The target is the 16S rRNA processing protein RimM from Clostridia.

Target sequence: MEKINVMRTIVVKQVVTENFQKKAAIEVQEALKKVETDMENFDKQTRKTITELTLKGHPQINQIKQQIDTEKEKLTSYKQQLLERLKIISKLNLNEEITQGTVDGPMEIKVGDNFDGLNRVEIVLKDGVVMEIRS

Starting antibody Fv, numbered sequentially along each chain: VH: EVQLVESGGGLVQPGGSLRLSCAASGFYLYIYYMHWVRQSPGKGLEWVARINPSDGTTRYADSVKGRFTISADTSKNTAYLQMNSLRAEDTAIYYCSRSLNSFSNYFEYWGQGTLVTVSS VL: DIQMTQSPILLSASVGDRVTITCRASQDVGISLAWYQQRTNGSPRLLIYSAFILASGVPSRFSGSRSGTDFTLTISSLQPEDIADYYCQQGYSGPLTFGAGTKVEIK

Computed backbone of the complex, before any changes:
Amino acid sequence: MEKINVMRTIVVKQVVTENFQKKAAIEVQEALKKVETDMENFDKQTRKTITELTLKGHPQINQIKQQIDTEKEKLTSYKQQLLERLKIISKLNLNEEITQGTVDGPMEIKVGDNFDGLNRVEIVLKDGVVMEIRS
Amino acid sequence: EVQLVESGGGLVQPGGSLRLSCAASGFYLYIYYMHWVRQSPGKGLEWVARINPSDGTTRYADSVKGRFTISADTSKNTAYLQMNSLRAEDTAIYYCSRSLNSFSNYFEYWGQGTLVTVSS
Amino acid sequence: DIQMTQSPILLSASVGDRVTITCRASQDVGISLAWYQQRTNGSPRLLIYSAFILASGVPSRFSGSRSGTDFTLTISSLQPEDIADYYCQQGYSGPLTFGAGTKVEIK
Repeated sequence: MEKINVMRTIVVKQVVTENFQKKAAIEVQEALKKVETDMENFDKQTRKTITELTLKGHPQINQIKQQIDTEKEKLTSYKQQLLERLKIISKLNLNEEITQGTVDGPMEIKVGDNFDGLNRVEIVLKDGVVMEIRS
Repeated sequence: EVQLVESGGGLVQPGGSLRLSCAASGFYLYIYYMHWVRQSPGKGLEWVARINPSDGTTRYADSVKGRFTISADTSKNTAYLQMNSLRAEDTAIYYCSRSLNSFSNYFEYWGQGTLVTVSS
Repeated sequence: DIQMTQSPILLSASVGDRVTITCRASQDVGISLAWYQQRTNGSPRLLIYSAFILASGVPSRFSGSRSGTDFTLTISSLQPEDIADYYCQQGYSGPLTFGAGTKVEIK
């Protein structure tokens, strides 16, 4: 047997384009809108819970209020990190390459091949189109 | 410090019942969703159920609907999973965890898990 | 239900290598994607939530990225303690679903 088929991992890279930046920014803006909805829903739920527990004289109401404030701080910090993500996206350099992920594909290995080079295959995408296959 | 401790697992015959407990410390259940997630060699990690302890609303995976009941006792700071009509495919390690709301469903804290084995 | 497809199933790499694990969602999940590490006999440990954000106490060699429905976990320089199974999980809608896992080992 002078050759065999195996599976290999192929790195997929994405070229930064204006279209890519616009799509990435829209996705983060949609996440920010979701976080604002989450914060509103959390506020409504917790106010209702606090009102009910206060009317019942719950002995640990102040500790539960403190826990709510801690979680509100976490949601605020999360929102700030999404805002920072928007800044990072806006400052990406056009035509730089970023790693998008990997795909697996079959590969023929035959006697005489350079084994180290077999794992260095990359696919470069630009706006959904394969622009380059590097090895 | 946030801690979750599962208990109540064991060996049970098909058609049998078990009740799992998830004892929480370092936080009060009132503002979190409580979840059960199980892990088996055949199906990997599988979400099972959640409860909102503040209003008692629940959700279940289709695979357990009608057989399992999630509940919470805020006075004991404990969540429960009542498992009835157990089947071989319910064999798994059962973990509990929490999430803040229905939109931010990730699990920062996991207990050690409790093993449920359903075998004749 | 939203299906999460992980790739590769098994990853064998050397200490110091850059390691990349991919997770593809069957439909849009926004950024509601988490990554977990599970060592032998251990419980899952949250590494990344919201696709990009490192959980508390997670080393900076871990990072996450997103392109549409494709999500990536990267370990910039693999360490011996990173030998584990890795799972993605969508938290967007319906029953929460996990990827089948990626086993990372040292060759």

All structures and binding effects described here are computed predictions, not measurements.

The first design, light-chain p.Ile31Val, is predicted to be advantageous and becomes the parent sequence. Isoleucine at this CDR-L1 position rests against target Ala31 alone, whereas valine, one carbon smaller, meets Glu30, Ala31 and Lys34 on the same target helix. Light-chain Arg66 gains a salt bridge to target Glu30 and heavy-chain Ser104 a hydrogen bond to target Asp38, while light-chain Ser67 loses its packing against target Gln100. The shorter side chain may let the loop settle closer to the helix.

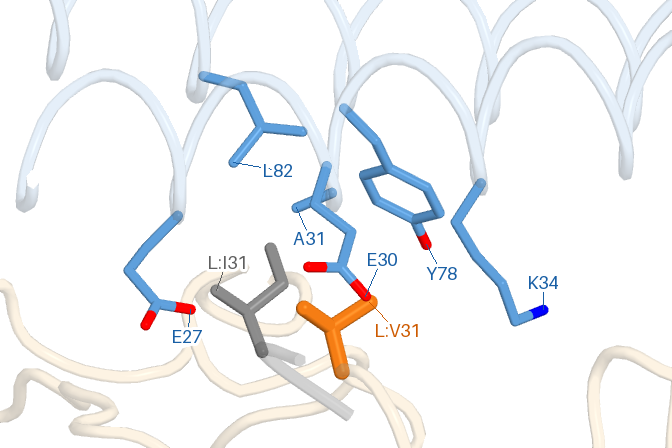
Light-chain p.Ile31Val, with the old side chain gray, the new one orange and target residues, including Glu30, Ala31 and Lys34, blue. Here and below, any dashes link polar atoms that lie close in one sampled model; some don't hold up in repeat predictions, and the text doesn't count them.

Heavy-chain p.Leu100Phe, in CDR-H3, is predicted to be damaging, so leucine stays. Leucine touches target Phe42, Glu71 and Leu75. Phenylalanine keeps only the first two, and heavy-chain Ile31 also loses contact with target Phe42. Both side chains are hydrophobic, which suggests that the difficulty lies in fitting a rigid ring into this space.

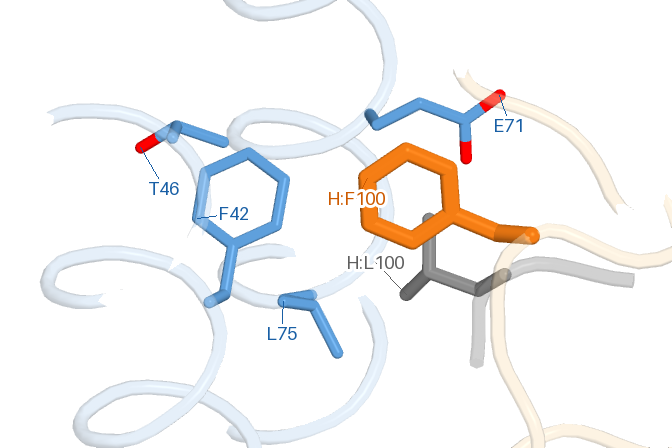
Heavy-chain p.Leu100Phe with target Phe42, Thr46, Glu71 and Leu75.

In CDR-H1, heavy-chain p.Ile31Tyr is predicted to be severely damaging and is dropped. Isoleucine sits against a largely hydrophobic patch formed by target Phe42, Gln67 and Ile68. The tyrosine design cannot be placed reliably on the target, so its contacts are unknown, but a long ring with a polar tip plausibly fits this patch poorly.

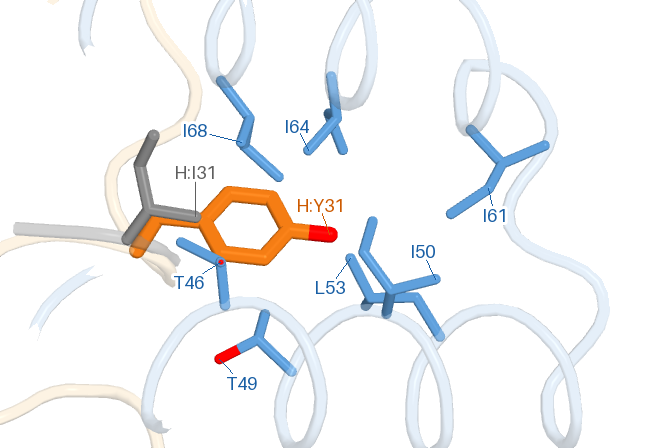
Heavy-chain p.Ile31Tyr laid onto the parent pose, near target Thr46, Thr49, Ile64 and Ile68.

The replacement heavy-chain p.Ser102Ala is predicted to be advantageous and joins light-chain Val31 in the parent sequence. Neither serine nor alanine makes a lasting target contact from this CDR-H3 position. Elsewhere, heavy-chain Tyr28 gains packing against target Gln63, and heavy-chain Leu100 loses target Leu75. These shifts do not explain the benefit, although removing the hydroxyl might alter the loop's preferred shape.

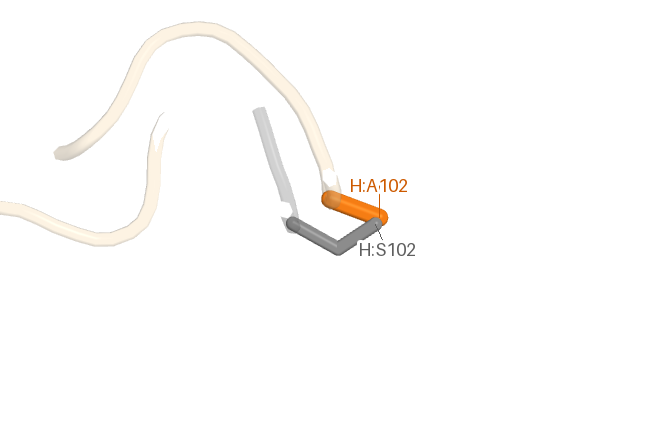
Heavy-chain p.Ser102Ala, with no target residue close enough to be drawn.

For light-chain p.Phe52Ala, the predicted effect is damaging, and the parent sequence stands. In the parent, this CDR-L2 ring lies across target Glu27, Val28, Ala31 and Arg85, whereas alanine holds no steady contact. Light-chain Val31 also loses target Glu30, light-chain Tyr49 loses target Tyr78, and packing against target Gln67 passes from heavy-chain Tyr32 to Tyr28. The ring seems to span two helical stretches of the target and help seat its neighbours, which a methyl group is too short to do.

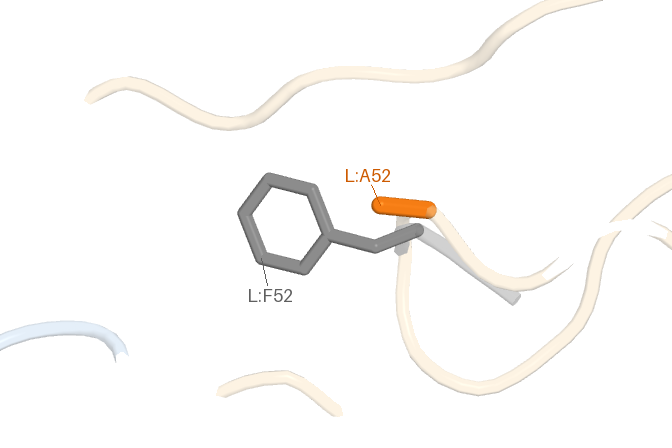
Light-chain p.Phe52Ala, with the parent laid onto the new pose and no target residue near enough to draw.

Light-chain p.Leu54Arg, also in CDR-L2, is predicted to be tolerated, with no clear change, and is not carried forward. Both residues form a hydrogen bond to target Gln81 through their backbone. That bond does not involve the side chain, which probably explains why a charged residue can stand in for a hydrophobic one.

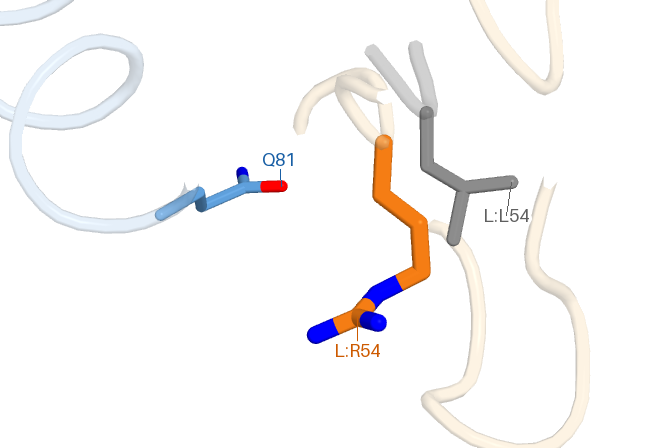
Light-chain p.Leu54Arg beside target Gln81.

Heavy-chain p.Ile31Lys is predicted to be severely damaging, and isoleucine is retained. In the current parent sequence, it contacts target Phe42, Thr46, Gln67 and Ile68, while the lysine design yields no dependable model of the complex. Burying a charge there would probably be costly. Taken with the tyrosine result, this suggests a site suited to a compact, nonpolar side chain.

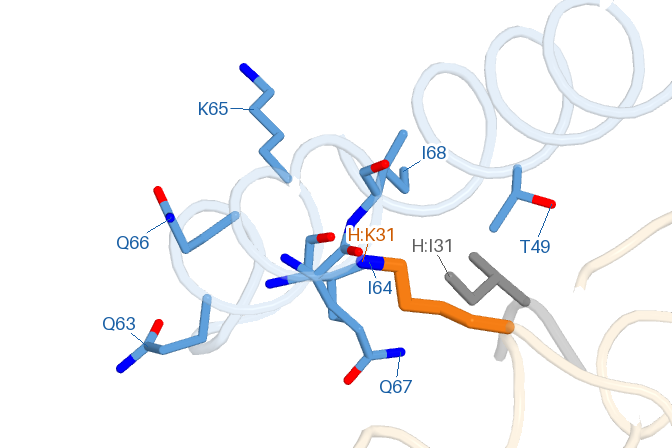
Heavy-chain p.Ile31Lys laid onto the parent pose, near target Thr49, Ile64, Gln67 and Ile68.

The CDR-H2 replacement heavy-chain p.Ser54Arg is predicted to be tolerated but essentially neutral, leaving the parent sequence as it is. Serine only grazes target Thr49 and Glu52, whereas arginine lies against target Gln45 and hydrogen-bonds to it. Heavy-chain Tyr30, Ile31 and Tyr32 also gain interactions with target Thr49, Gln45 and Gln67, respectively. The added contacts bring no net predicted benefit, perhaps because ordering a long, flexible side chain has its own cost.

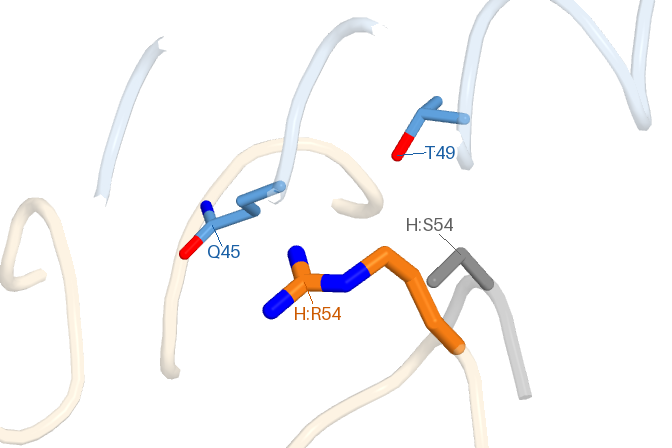
Heavy-chain p.Ser54Arg with target Gln45 and Thr49.

A damaging effect is predicted for heavy-chain p.Tyr30Phe, which is set aside. This CDR-H1 tyrosine nestles against target Leu53, His58 and Ile64 and hydrogen-bonds to the histidine. Phenylalanine touches only target Thr49, and neighbouring contacts show both gains and losses. Since the two residues differ by just a hydroxyl, that group probably holds the ring in place through its bond to target His58.

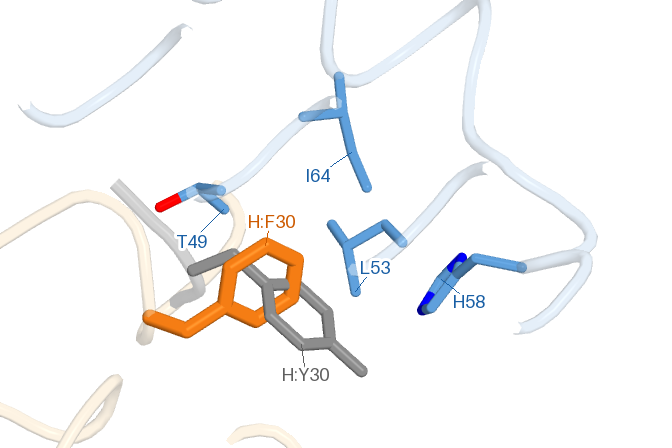
Heavy-chain p.Tyr30Phe among target Thr49, Leu53, His58 and Ile64.

In the same loop, heavy-chain p.Tyr32Asp is predicted to be damaging and is not kept. Tyrosine covers target Gln67 and Glu71 and hydrogen-bonds to the glutamate, while aspartate merely brushes the glutamine. Heavy-chain Ile31 loses target Gln67, and heavy-chain Leu100 trades target Phe42 and Glu71 for Tyr78. Likely causes are the missing ring and the negative charge brought near target Glu71, though this design cannot separate the two.

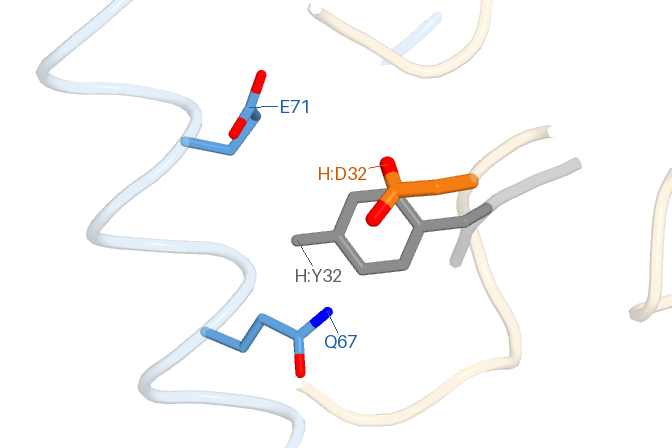
Heavy-chain p.Tyr32Asp beside target Gln67 and Glu71.

Heavy-chain p.Ser54Tyr is predicted to be damaging, so serine remains. Tyrosine turns serine's glancing contact with target Thr49 and Glu52 into packing against both, and adds a hydrogen bond to the glutamate. The contacts do not account for the outcome, and neither does size alone, since arginine is tolerated here.

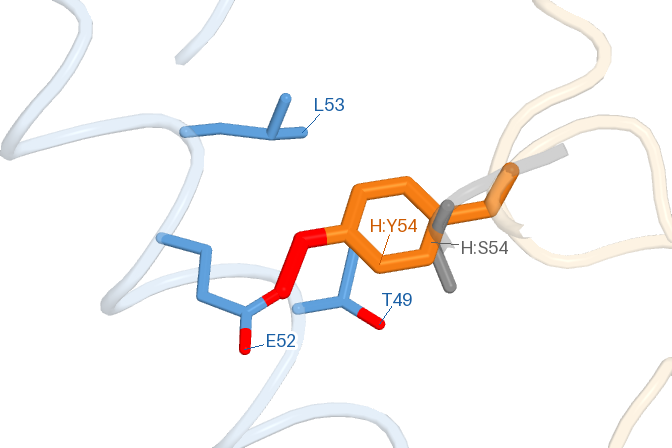
Heavy-chain p.Ser54Tyr with target Thr49, Glu52 and Leu53.

With heavy-chain p.Tyr33Gly, the predicted effect is severely damaging, and the parent sequence is unchanged. Neither residue makes a persistent target contact from this CDR-H1 position. Yet heavy-chain Leu100 loses target Phe42 and Glu71, and light-chain Val31 loses target Lys34, while heavy-chain Phe103 picks up target Gln45. Such scattered changes suggest that the tyrosine supports the binding loops from within the antibody, a role that flexible glycine would fill poorly.

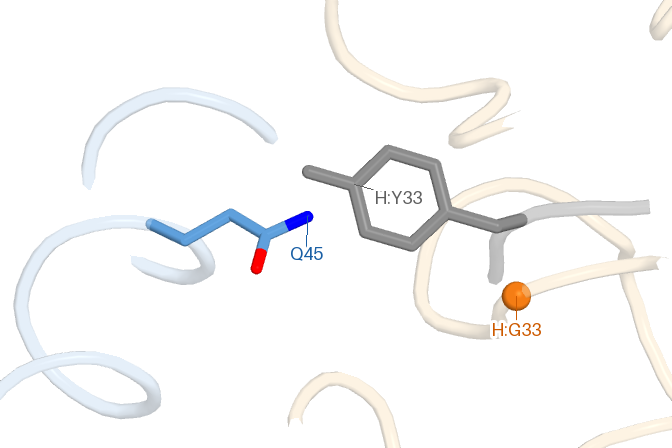
Heavy-chain p.Tyr33Gly with target Gln45.

Light-chain p.Phe52Lys is predicted to be severely damaging and is discarded. Of the ring's contacts with target Glu27, Val28, Ala31 and Arg85, lysine retains only a faint touch on the glutamate. Light-chain Val31 loses target Glu30 and Lys34, and light-chain Tyr49 loses target Tyr78. Lysine fares worse than alanine, possibly because it both removes the ring and brings a positive charge toward target Arg85.

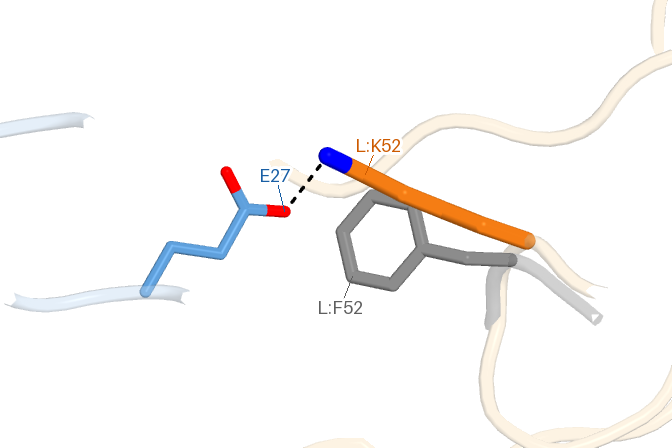
Light-chain p.Phe52Lys near target Glu27, with the parent laid onto the new pose.

In CDR-H3, heavy-chain p.Asn101Pro is predicted to be advantageous and enters the parent sequence. Asparagine scarcely reaches target Gln45, whereas proline presses against target Phe42 and Glu71, taking over both contacts from heavy-chain Leu100. Heavy-chain Ala102 now meets target Asp38 and Leu75 as well. Proline restricts the backbone and may favor a loop shape that turns both small, nonpolar side chains toward the target helices.

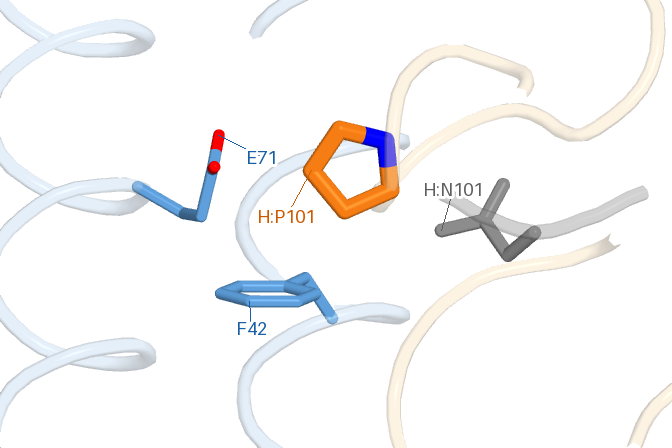
Heavy-chain p.Asn101Pro beside target Phe42 and Glu71, with the parent laid onto the new pose.

The best design overall combines light-chain p.Ile31Val + heavy-chain p.Ser102Ala + heavy-chain p.Asn101Pro. Together these replacements are predicted to be strongly advantageous over the starting antibody, with moderate confidence in the modelled interface.

Final sequence: VH: EVQLVESGGGLVQPGGSLRLSCAASGFYLYIYYMHWVRQSPGKGLEWVARINPSDGTTRYADSVKGRFTISADTSKNTAYLQMNSLRAEDTAIYYCSRSLPAFSNYFEYWGQGTLVTVSS VL: DIQMTQSPILLSASVGDRVTITCRASQDVGVSLAWYQQRTNGSPRLLIYSAFILASGVPSRFSGSRSGTDFTLTISSLQPEDIADYYCQQGYSGPLTFGAGTKVEIK

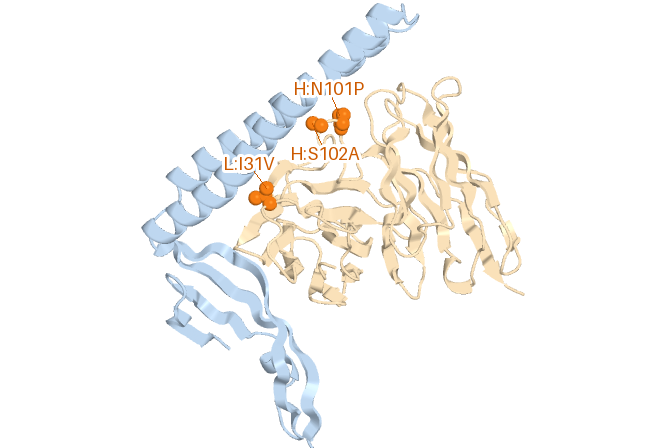
The whole final complex, with the target pale blue, the antibody pale orange and the side chains that differ from the start as orange spheres.

The predictions favor a binder that lays compact, nonpolar side chains against RimM's helices, flanked by well-placed aromatic rings. Around target Phe42, that means heavy-chain Ile31, Pro101 and Ala102, with leucine preferred to phenylalanine at heavy-chain position 100, a comparison made before the proline is present. Heavy-chain Tyr30 and Tyr32 each supply a ring and a hydrogen bond, to target His58 and Glu71 respectively, and heavy-chain Tyr33 is worth keeping for its apparent structural role.

On the light chain, the predictions favor the smaller Val31 against target Glu30, Ala31 and Lys34, and the aromatic Phe52 between target Val28 and Arg85. The final model also has salt bridges from light-chain Arg66 to target Glu27 and Glu30, heavy-chain Arg98 to target Glu71, and heavy-chain Glu108 to target Lys74, although no replacement tests them.

The changes to avoid, by these predictions, are a bulky ring or a long charged side chain at heavy-chain position 31, loss of the heavy-chain Tyr30 hydroxyl, and loss of the ring at heavy-chain Tyr32, heavy-chain Tyr33 or light-chain Phe52. Position 54 of either chain accepts arginine without benefit, while tyrosine at heavy-chain position 54 is disfavored despite its extra contacts.